# Fitting a minibinder to a Pseudomonas HEAT repeat protein

The site on this target, a HEAT repeat domain-containing protein from Pseudomonas, posed a problem of mixed chemistry. Its helices displayed nonpolar and aromatic side chains among carboxylates and arginines. Covering nonpolar surface is generally favorable, but taking water away from a charge is costly unless a suitable partner replaces it.

The target sequence: MNIQNKLSLTELESLLKSDNEQELIEALMYAVFNIDESRWIQAKCHELIYSDKSLNIKGLAITCLGHVARIHGAIDKNITIPLLIKLSKDQDLSGRASDALDDIEQFVKNKDIIR

The starting minibinder, 94 residues long: SRRRERRLRRHLERRAPERRRVARALAELFVAGELTLGEAEELFREFIELLIDEEDIERLRVRVMHVPLRDQDFLTFRFKVGRLVFVYDIWVPR

The predicted pose of the binder on its target:
Amino acid sequence: MNIQNKLSLTELESLLKSDNEQELIEALMYAVFNIDESRWIQAKCHELIYSDKSLNIKGLAITCLGHVARIHGAIDKNITIPLLIKLSKDQDLSGRASDALDDIEQFVKNKDIIR
Amino acid sequence: SRRRERRLRRHLERRAPERRRVARALAELFVAGELTLGEAEELFREFIELLIDEEDIERLRVRVMHVPLRDQDFLTFRFKVGRLVFVYDIWVPR
Repeated sequence: MNIQNKLSLTELESLLKSDNEQELIEALMYAVFNIDESRWIQAKCHELIYSDKSLNIKGLAITCLGHVARIHGAIDKNITIPLLIKLSKDQDLSGRASDALDDIEQFVKNKDIIR
Repeated sequence: SRRRERRLRRHLERRAPERRRVARALAELFVAGELTLGEAEELFREFIELLIDEEDIERLRVRVMHVPLRDQDFLTFRFKVGRLVFVYDIWVPR
């Protein structure tokens, strides 16, 4: 395993603002699977969803919220869940949002404790 | 019922390695260009239907994300039975 590819949160924040879509995709996927900071990851996904990025990037961010639920077992029920409910009614993003909500329902334990 | 769902979950979890092996095989055939994504999805559906009544299966789908800088594809095989979600995440080198 190449440890030279380890990225800091500061480096990831820069990459997640990149106009290079491939660089952004790689950074987000890296963060989701390698960074144990579920609140930080969720915040970056929220920022991307509210941004002017493409539907491809917004869709990835929504799917990554589902990955956070499955990998970290924790989700911000006060911010992420209402956002996904809103997105589940979006013409272009509803399928991904519904899948993420299903992931949260099944894989996030103690949802009532995580505010 | 919740009792039926608990028994079904236990049954399906015992066979999860088989479903993961099938998902990996289909993902590898997709990346090799031997299947379309739709064909991989239909074959996965046919396999799941050997185990679970088709009327109980909902939202079965296969998604791909191309991660070119890693030279890999990420495929997600998923379906629902009632409230039970089953997800198999497969990384495949290109």

All structures and shifts in binding described here came from computation, not measurement. Each mutant was made from the running best and compared with it.

## R19I

R19I made predicted binding much stronger. The starting design had no reliably placed complex, whereas this mutant had one, yet Ile19, in the binder's first helix, made no consistent contact with the target. Contacts therefore did not explain the gain, although a nonpolar side chain may have suited the binder's own fold better. This mutant became the running best.

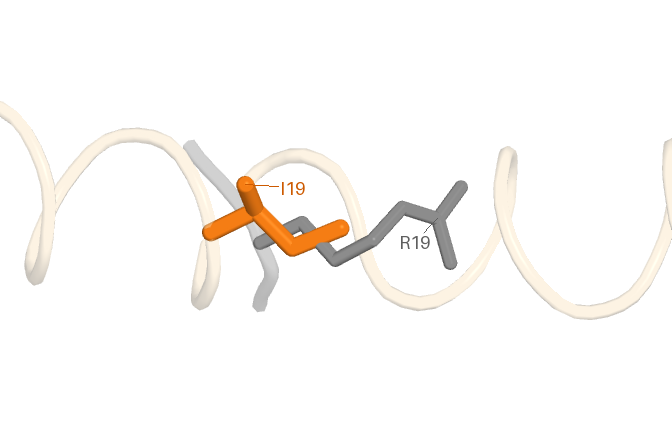
R19I, with the old side chain gray and the new one orange; target residues, blue in close-ups, lie too far away to be drawn here. Throughout, dashed lines are the polar contacts of just the one model drawn; the text follows the consensus of the predictions, so the two can differ.

## R63Y+R70K

The predicted outcome of R63Y+R70K for engagement of the target was a large loss. Arg63, on the binder's first strand, had formed a salt bridge with target Asp99 and a hydrogen bond to the backbone of target Gly95. Tyrosine only grazed target Arg96 and Asp99. In a binder loop, Lys70 kept the backbone hydrogen bond to target Glu26 but lost arginine's packing against it. The missing charge pair was a plausible cause, and neither change was kept.

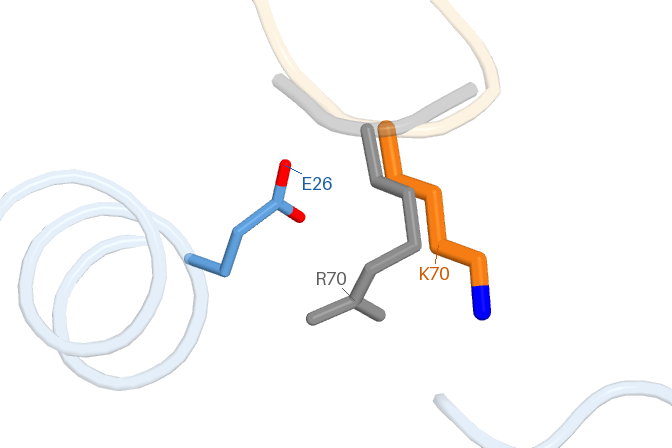
R70K beside target Glu26.

## L84H

L84H left the design about as good a binder in the prediction. Leucine and histidine alike, on the third strand, only brushed target Gln106, so little seemed to depend on this side chain. A new salt bridge between binder Arg78 and target Asp102 brought no evident benefit, and the running best stood.

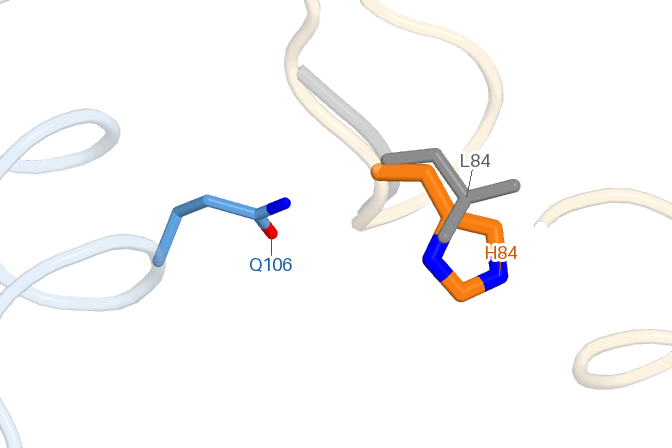
L84H beside target Gln106.

## L69V

Change: L69V. Predicted effect on the binder's hold on the target: much looser. From its loop, binder Leu69 had rested against target Glu26 and Met29, while valine reached only Met29. Valine is shorter and branches nearer the backbone, so being nonpolar was apparently insufficient without leucine's reach or shape. Leucine stayed.

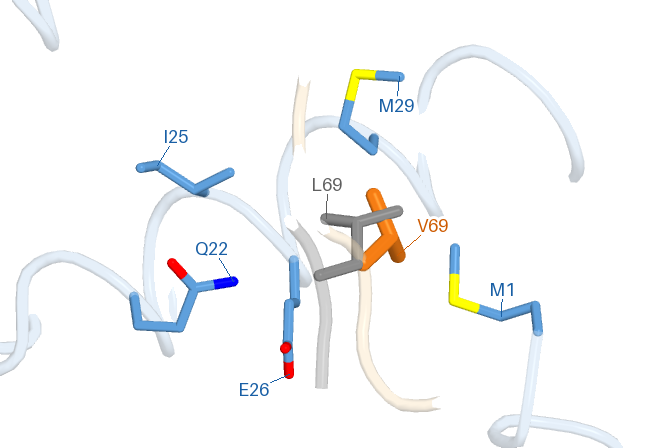
L69V among target Gln22, Ile25, Glu26 and Met29.

## L50R+W91F

With L50R+W91F, the modelled association with the target seemed to deteriorate. Position 50, in the binder's second helix, had no lasting target contact in either form. On the third strand, Phe91 lay against target Phe33 as tryptophan had. The smaller ring may have covered less surface, or arginine may have disturbed the fold, but the contacts did not settle it. The pair was dropped.

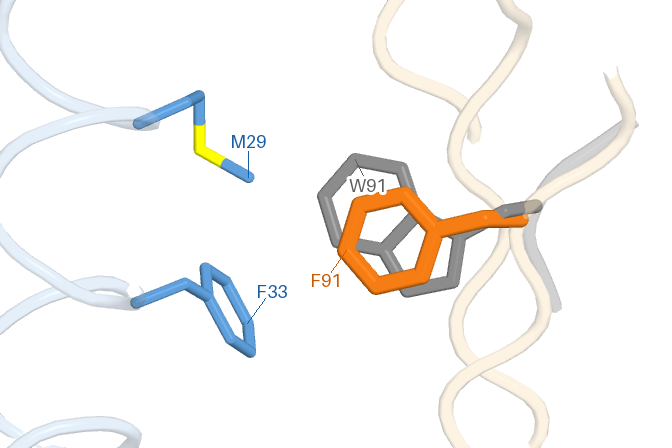
W91F with target Met29 and Phe33.

## E34R+D71N

E34R+D71N made computed binding far weaker. Neither binder loop position had a steady target contact before or after. Close to position 71, however, binder Pro68 and Arg70 lost their backbone hydrogen bonds to target Gln22 and Glu26, and binder Leu69 came away from target Met29. Asp71 may have helped shape that loop. Binder Arg59 gained salt bridges to target Asp99 and Asp102, while binder Arg63 approached the like charge of target Arg96. The running best was unchanged.

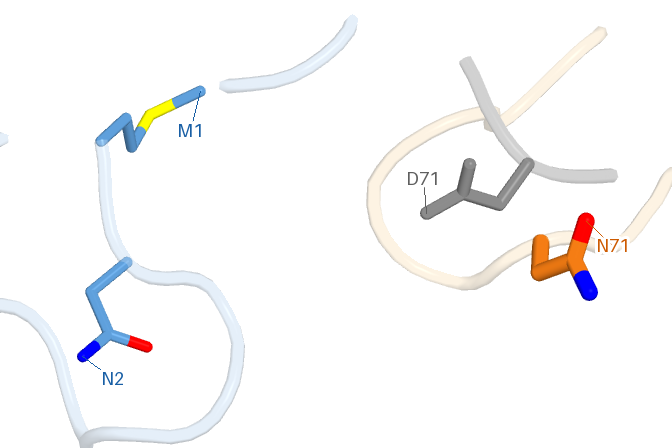
D71N near target Met1 and Asn2.

## L69Y+V87E

For predicted engagement of the target, L69Y+V87E was a heavy loss. Binder Leu69 had fitted against target Glu26 and Met29, and Val87, on the binder's third strand, against target Arg70. The mutant could not be placed with confidence, so its contacts were unknown. Glutamate might have seemed a natural partner for that arginine, but either its charge or tyrosine's bulk could have spoiled the fit. Both were discarded.

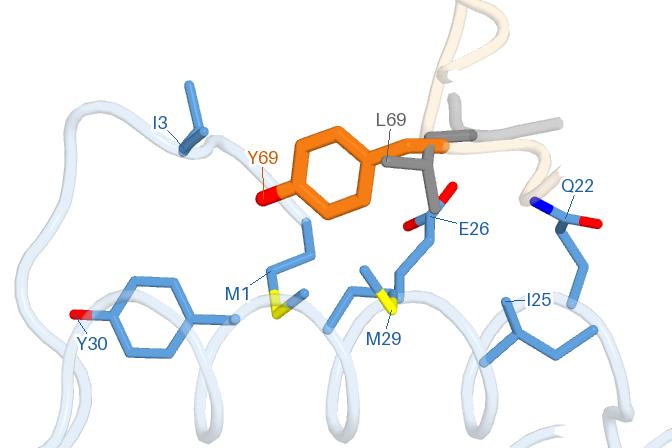
L69Y with target Ile25, Glu26, Met29 and Tyr30.

## Q72S

Q72S left a binder predicted to be about equally good. Gln72, on the binder's second strand, had skimmed target Asn2, and serine skimmed target Met1 instead. Trading one marginal contact for another apparently mattered little, and glutamine was retained.

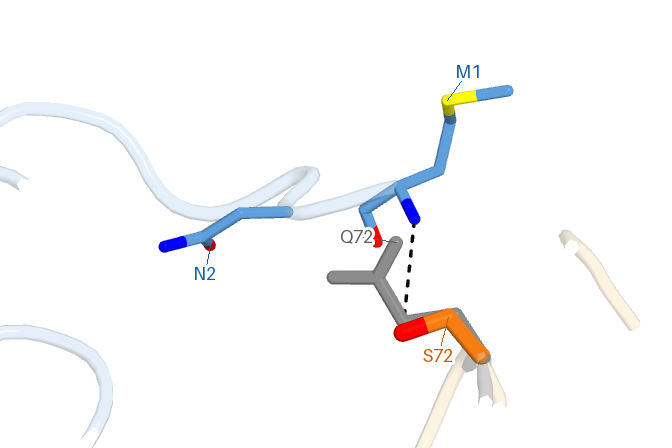
Q72S near target Met1 and Asn2.

## M65F+R70K

Change: M65F+R70K. Effect on the binder's computed hold: neither clearly tighter nor looser. On the first strand, binder Met65 had leaned on target Thr63, whereas phenylalanine leaned on target Arg96. Binder Lys70 again preserved the backbone hydrogen bond to target Glu26. This pointed to R63Y as the source of the earlier loss, unless Phe65 was masking a cost of lysine. The pair was not carried forward.

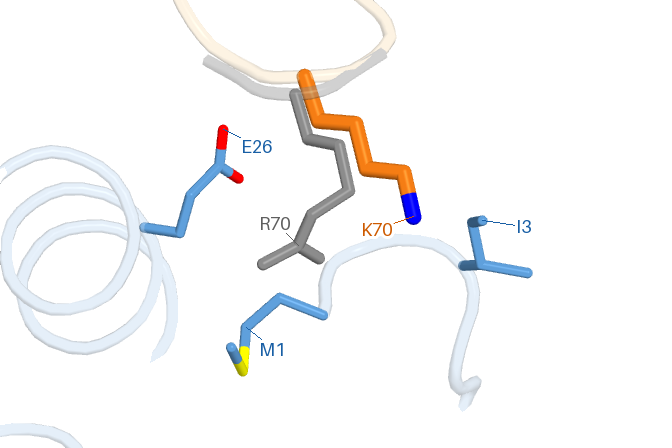
R70K with target Met1, Ile3 and Glu26.

## Q72M+T76Q

With Q72M+T76Q, the predicted association seemed to deteriorate sharply. On the binder's second strand, Met72 had no persistent contact, and Gln76 only grazed target His67 and Arg70, where threonine had grazed His67. Binder Pro68 lost its hydrogen bond to target Gln22, and binder Leu69 its packing with target Met29. Binder Arg59 gained contacts with target Ser98, Asp99 and Asp102, but once more these did not seem to compensate for a loosened loop. Neither change was kept.

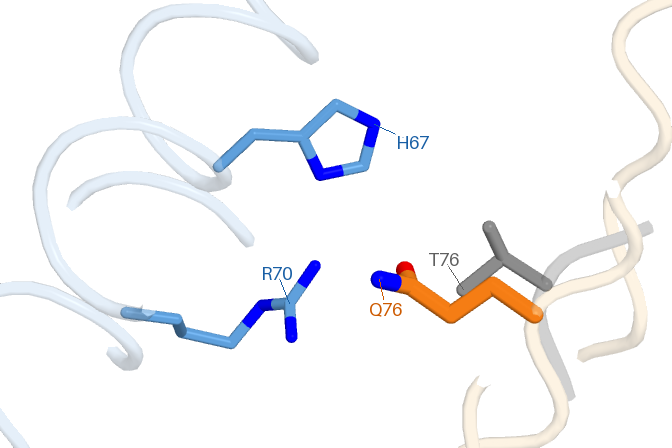
T76Q beside target His67 and Arg70.

## L69Y+R83P

L69Y+R83P made expected binding much weaker. No dependable arrangement of the complex emerged. Arg83, in a binder loop, had only lightly touched target Glu105 and Gln106, though proline could have constrained the backbone there. Tyr69 was also suspect, since it again replaced a leucine seated against target Glu26 and Met29. The running best stood.

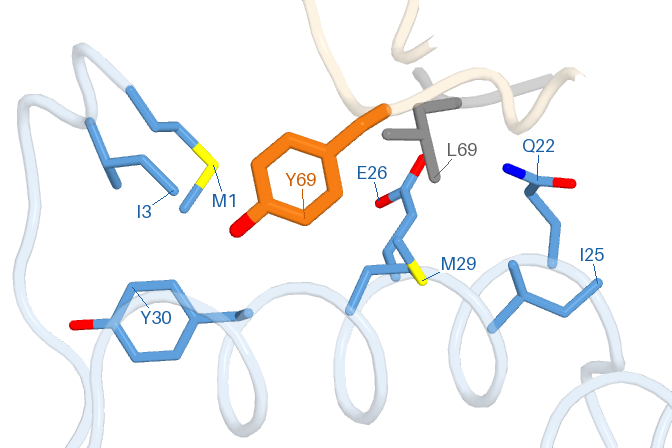
L69Y among target Gln22, Glu26, Met29 and Tyr30.

## F74Y+R78G

The computed outcome of F74Y+R78G for target engagement was a large loss. On the binder's second strand, Phe74 had nestled among target Met29, Phe33 and His67. Binder Arg78 had formed salt bridges with target Asp99 and Asp103, also lying against Asp99 and hydrogen bonding to its backbone. The mutant had no trustworthy placement. Glycine offers no charge and tends to destabilize strands, making it the likelier cause, though the changes were not separated. Both were set aside.

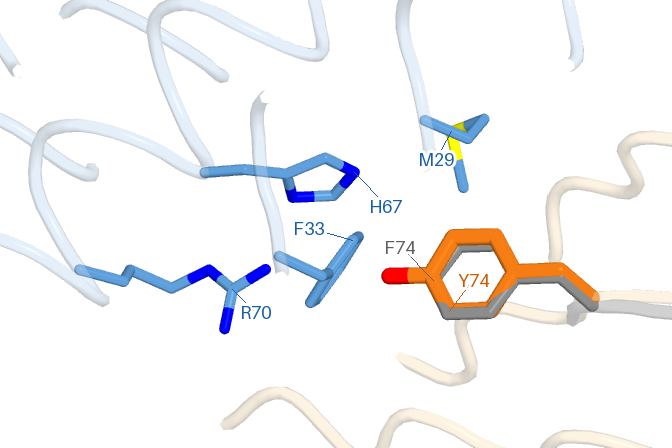
F74Y, laid onto the earlier design's pose, with target Met29, Phe33, His67 and Arg70.

## L69Q+W91L

L69Q+W91L left a far weaker binder by prediction. Its position on the target was uncertain, so only the old contacts offered clues. A polar amide replaced the leucine beside target Met29, and an aliphatic group replaced the ring against target Phe33. Either could have eroded the packing on this nonpolar patch, and neither was retained.

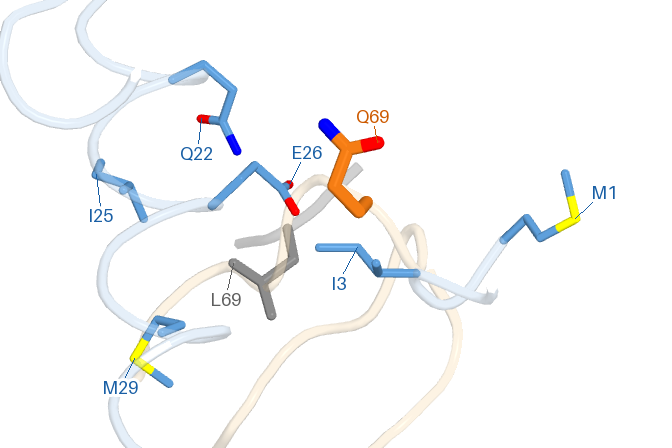
L69Q, laid onto the earlier design's pose, with target Gln22, Ile25, Glu26 and Met29.

## Q72F+W91F

Change: Q72F+W91F. Modelled effect on the binder's hold: looser. Binder Phe72 found no stable partner, Phe91 still met target Phe33, and binder Arg70 lost its packing against target Glu26. Both mutants containing W91F had fared worse, suggesting a preference for the larger ring, although each carried another change. The pair was dropped.

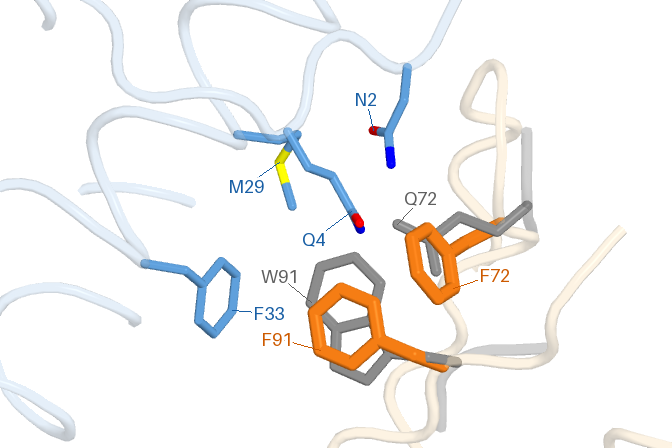
Q72F and W91F with target Asn2, Gln4, Met29 and Phe33.

## M65L+T76L

With M65L+T76L, the predicted association seemed to improve. Binder position 65 moved its packing from target Thr63 to Arg96, and binder Leu76 settled against target His67, which threonine had scarcely reached. An arginine's carbon chain and a histidine's ring both offer surface to leucine. Since Phe65 had made the same switch without a gain, Leu76 may have mattered more, but no mutant isolated it. Both changes entered the running best.

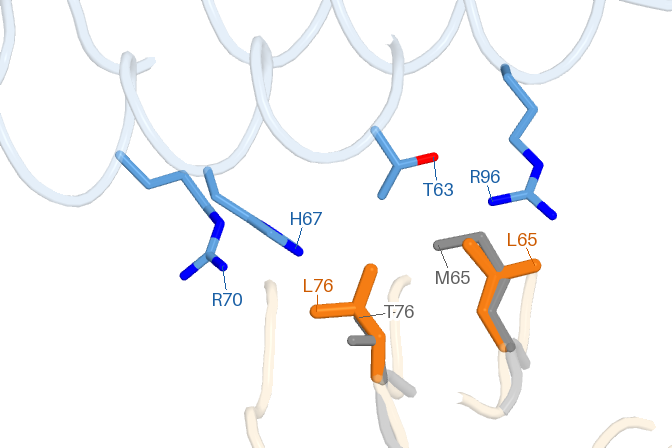
M65L and T76L with target Thr63, His67, Arg70 and Arg96.

## R7E+F74Y

R7E+F74Y made predicted binding stronger. Binder Tyr74 kept the ring packing with target Met29 and Phe33, while its contact with target His67 became a hydrogen bond. A ring bearing a hydroxyl plausibly suited this boundary between nonpolar and polar surface, which cast further suspicion on R78G in the earlier pairing. Position 7, in the binder's first helix, had no regular target contact either way, but its charge reversal could have contributed indirectly. This mutant became the running best.

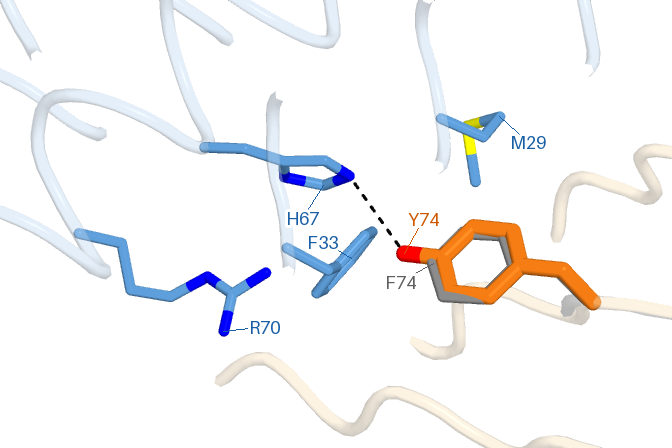
F74Y among target Met29, Phe33, His67 and Arg70.

## E34R+L65Y

The outcome of E34R+L65Y for modelled engagement was essentially no change. Binder Tyr65 stayed against target Arg96 and added a hydrogen bond to target Asp99. Binder Trp91 gained packing with target Met29 while binder Val85 lost it with target Phe107, so gains and losses may have cancelled. Binder Arg34 made no steady contact, and its apparent tolerance here implicated D71N in the earlier loss. The pair was not adopted.

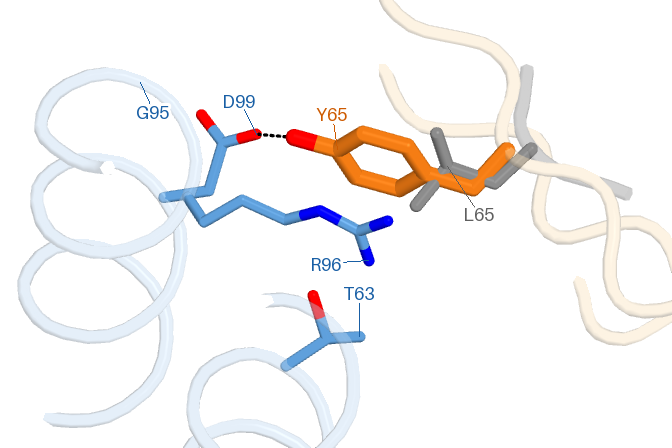
L65Y with target Thr63, Gly95, Arg96 and Asp99.

## D89R

D89R left the design a much weaker predicted binder. Asp89, on the binder's third strand, had lain against target Phe33 and formed a salt bridge with target Arg70. Arginine kept the packing but replaced the complementary charge with a like one, the probable reason for the loss. Binder Val85 also lost its packing with target Gln106 and Phe107. Aspartate stayed.

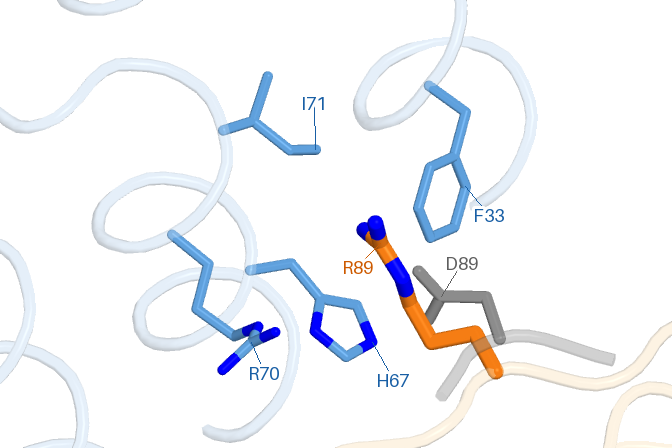
D89R with target Phe33, His67, Arg70 and Ile71.

## R70F

Change: R70F. Expected effect on the binder's hold: far looser. Binder Phe70 lay against target Ile3, the backbone hydrogen bond to target Glu26 disappeared, and the binder shifted. Binder Arg63, Leu65 and Pro68 lost their respective contacts with target Asp99, Arg96 and Gln22. New contacts, from binder Arg59 to target Asp99 and from binder Leu65 and Trp91 to target Met29, apparently did not compensate. The ring may have drawn the loop out of place, and it was not kept.

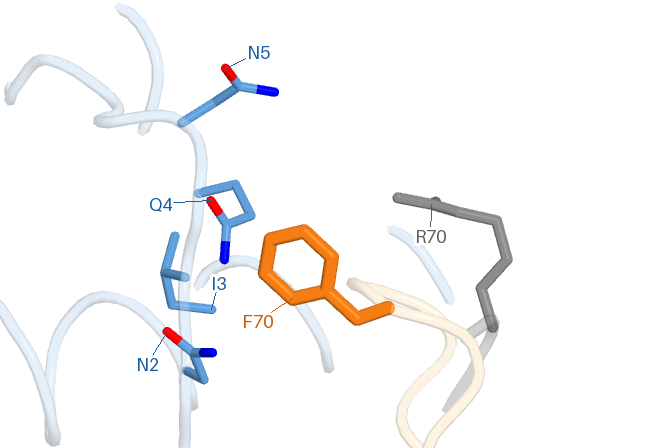
R70F, with the old binder laid onto the new pose, near target Asn2, Ile3, Gln4 and Asn5.

## The final design

The overall best was the R7E+F74Y mutant, carrying R7E+R19I+M65L+F74Y+T76L in all. It was predicted to bind far better than the start, with a confidently modelled interface.

Its sequence: SRRRERELRRHLERRAPEIRRVARALAELFVAGELTLGEAEELFREFIELLIDEEDIERLRVRVLHVPLRDQDYLLFRFKVGRLVFVYDIWVPR

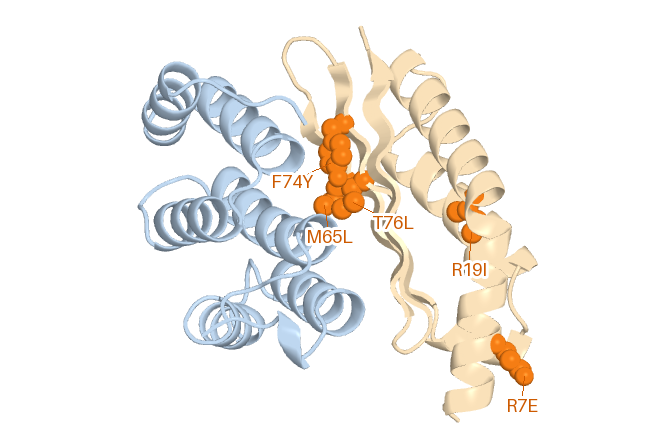
The whole final complex, with the target pale blue, the binder pale orange and side chains that differ from the start as orange spheres.

## What this target wanted from a binder

The predictions favored strands and a loop that matched the target's helices patch by patch. Around target Met29 and Phe33, that meant leucine at binder position 69, an aromatic ring at 74 and probably tryptophan at 91. Tyr74 and Leu76, each introduced with another change, offered target His67 a hydrogen bond and nonpolar packing. Binder Val85 and Val87 covered target Phe107, while position 65, against target Arg96, appeared to accept several sizeable side chains.

The favored charges were locally complementary. Binder Arg63, Arg78 and Lys80 met the acidic stretch of target Asp99, Asp102 and Asp103, and binder Asp89 paired with target Arg70. Backbone hydrogen bonds from binder Pro68 and Arg70 held the loop to target Gln22 and Glu26, perhaps supported by binder Asp71. Away from the interface, isoleucine was strongly preferred to arginine at binder position 19.

The predictions argued against shortening binder Leu69, reversing the charge at 89 or placing phenylalanine at 70. Less directly, they disfavored tyrosine or glutamine at 69 and removing the arginines at 63 and 78. New salt bridges brought no predicted gain when the loop's contacts were lost along the way.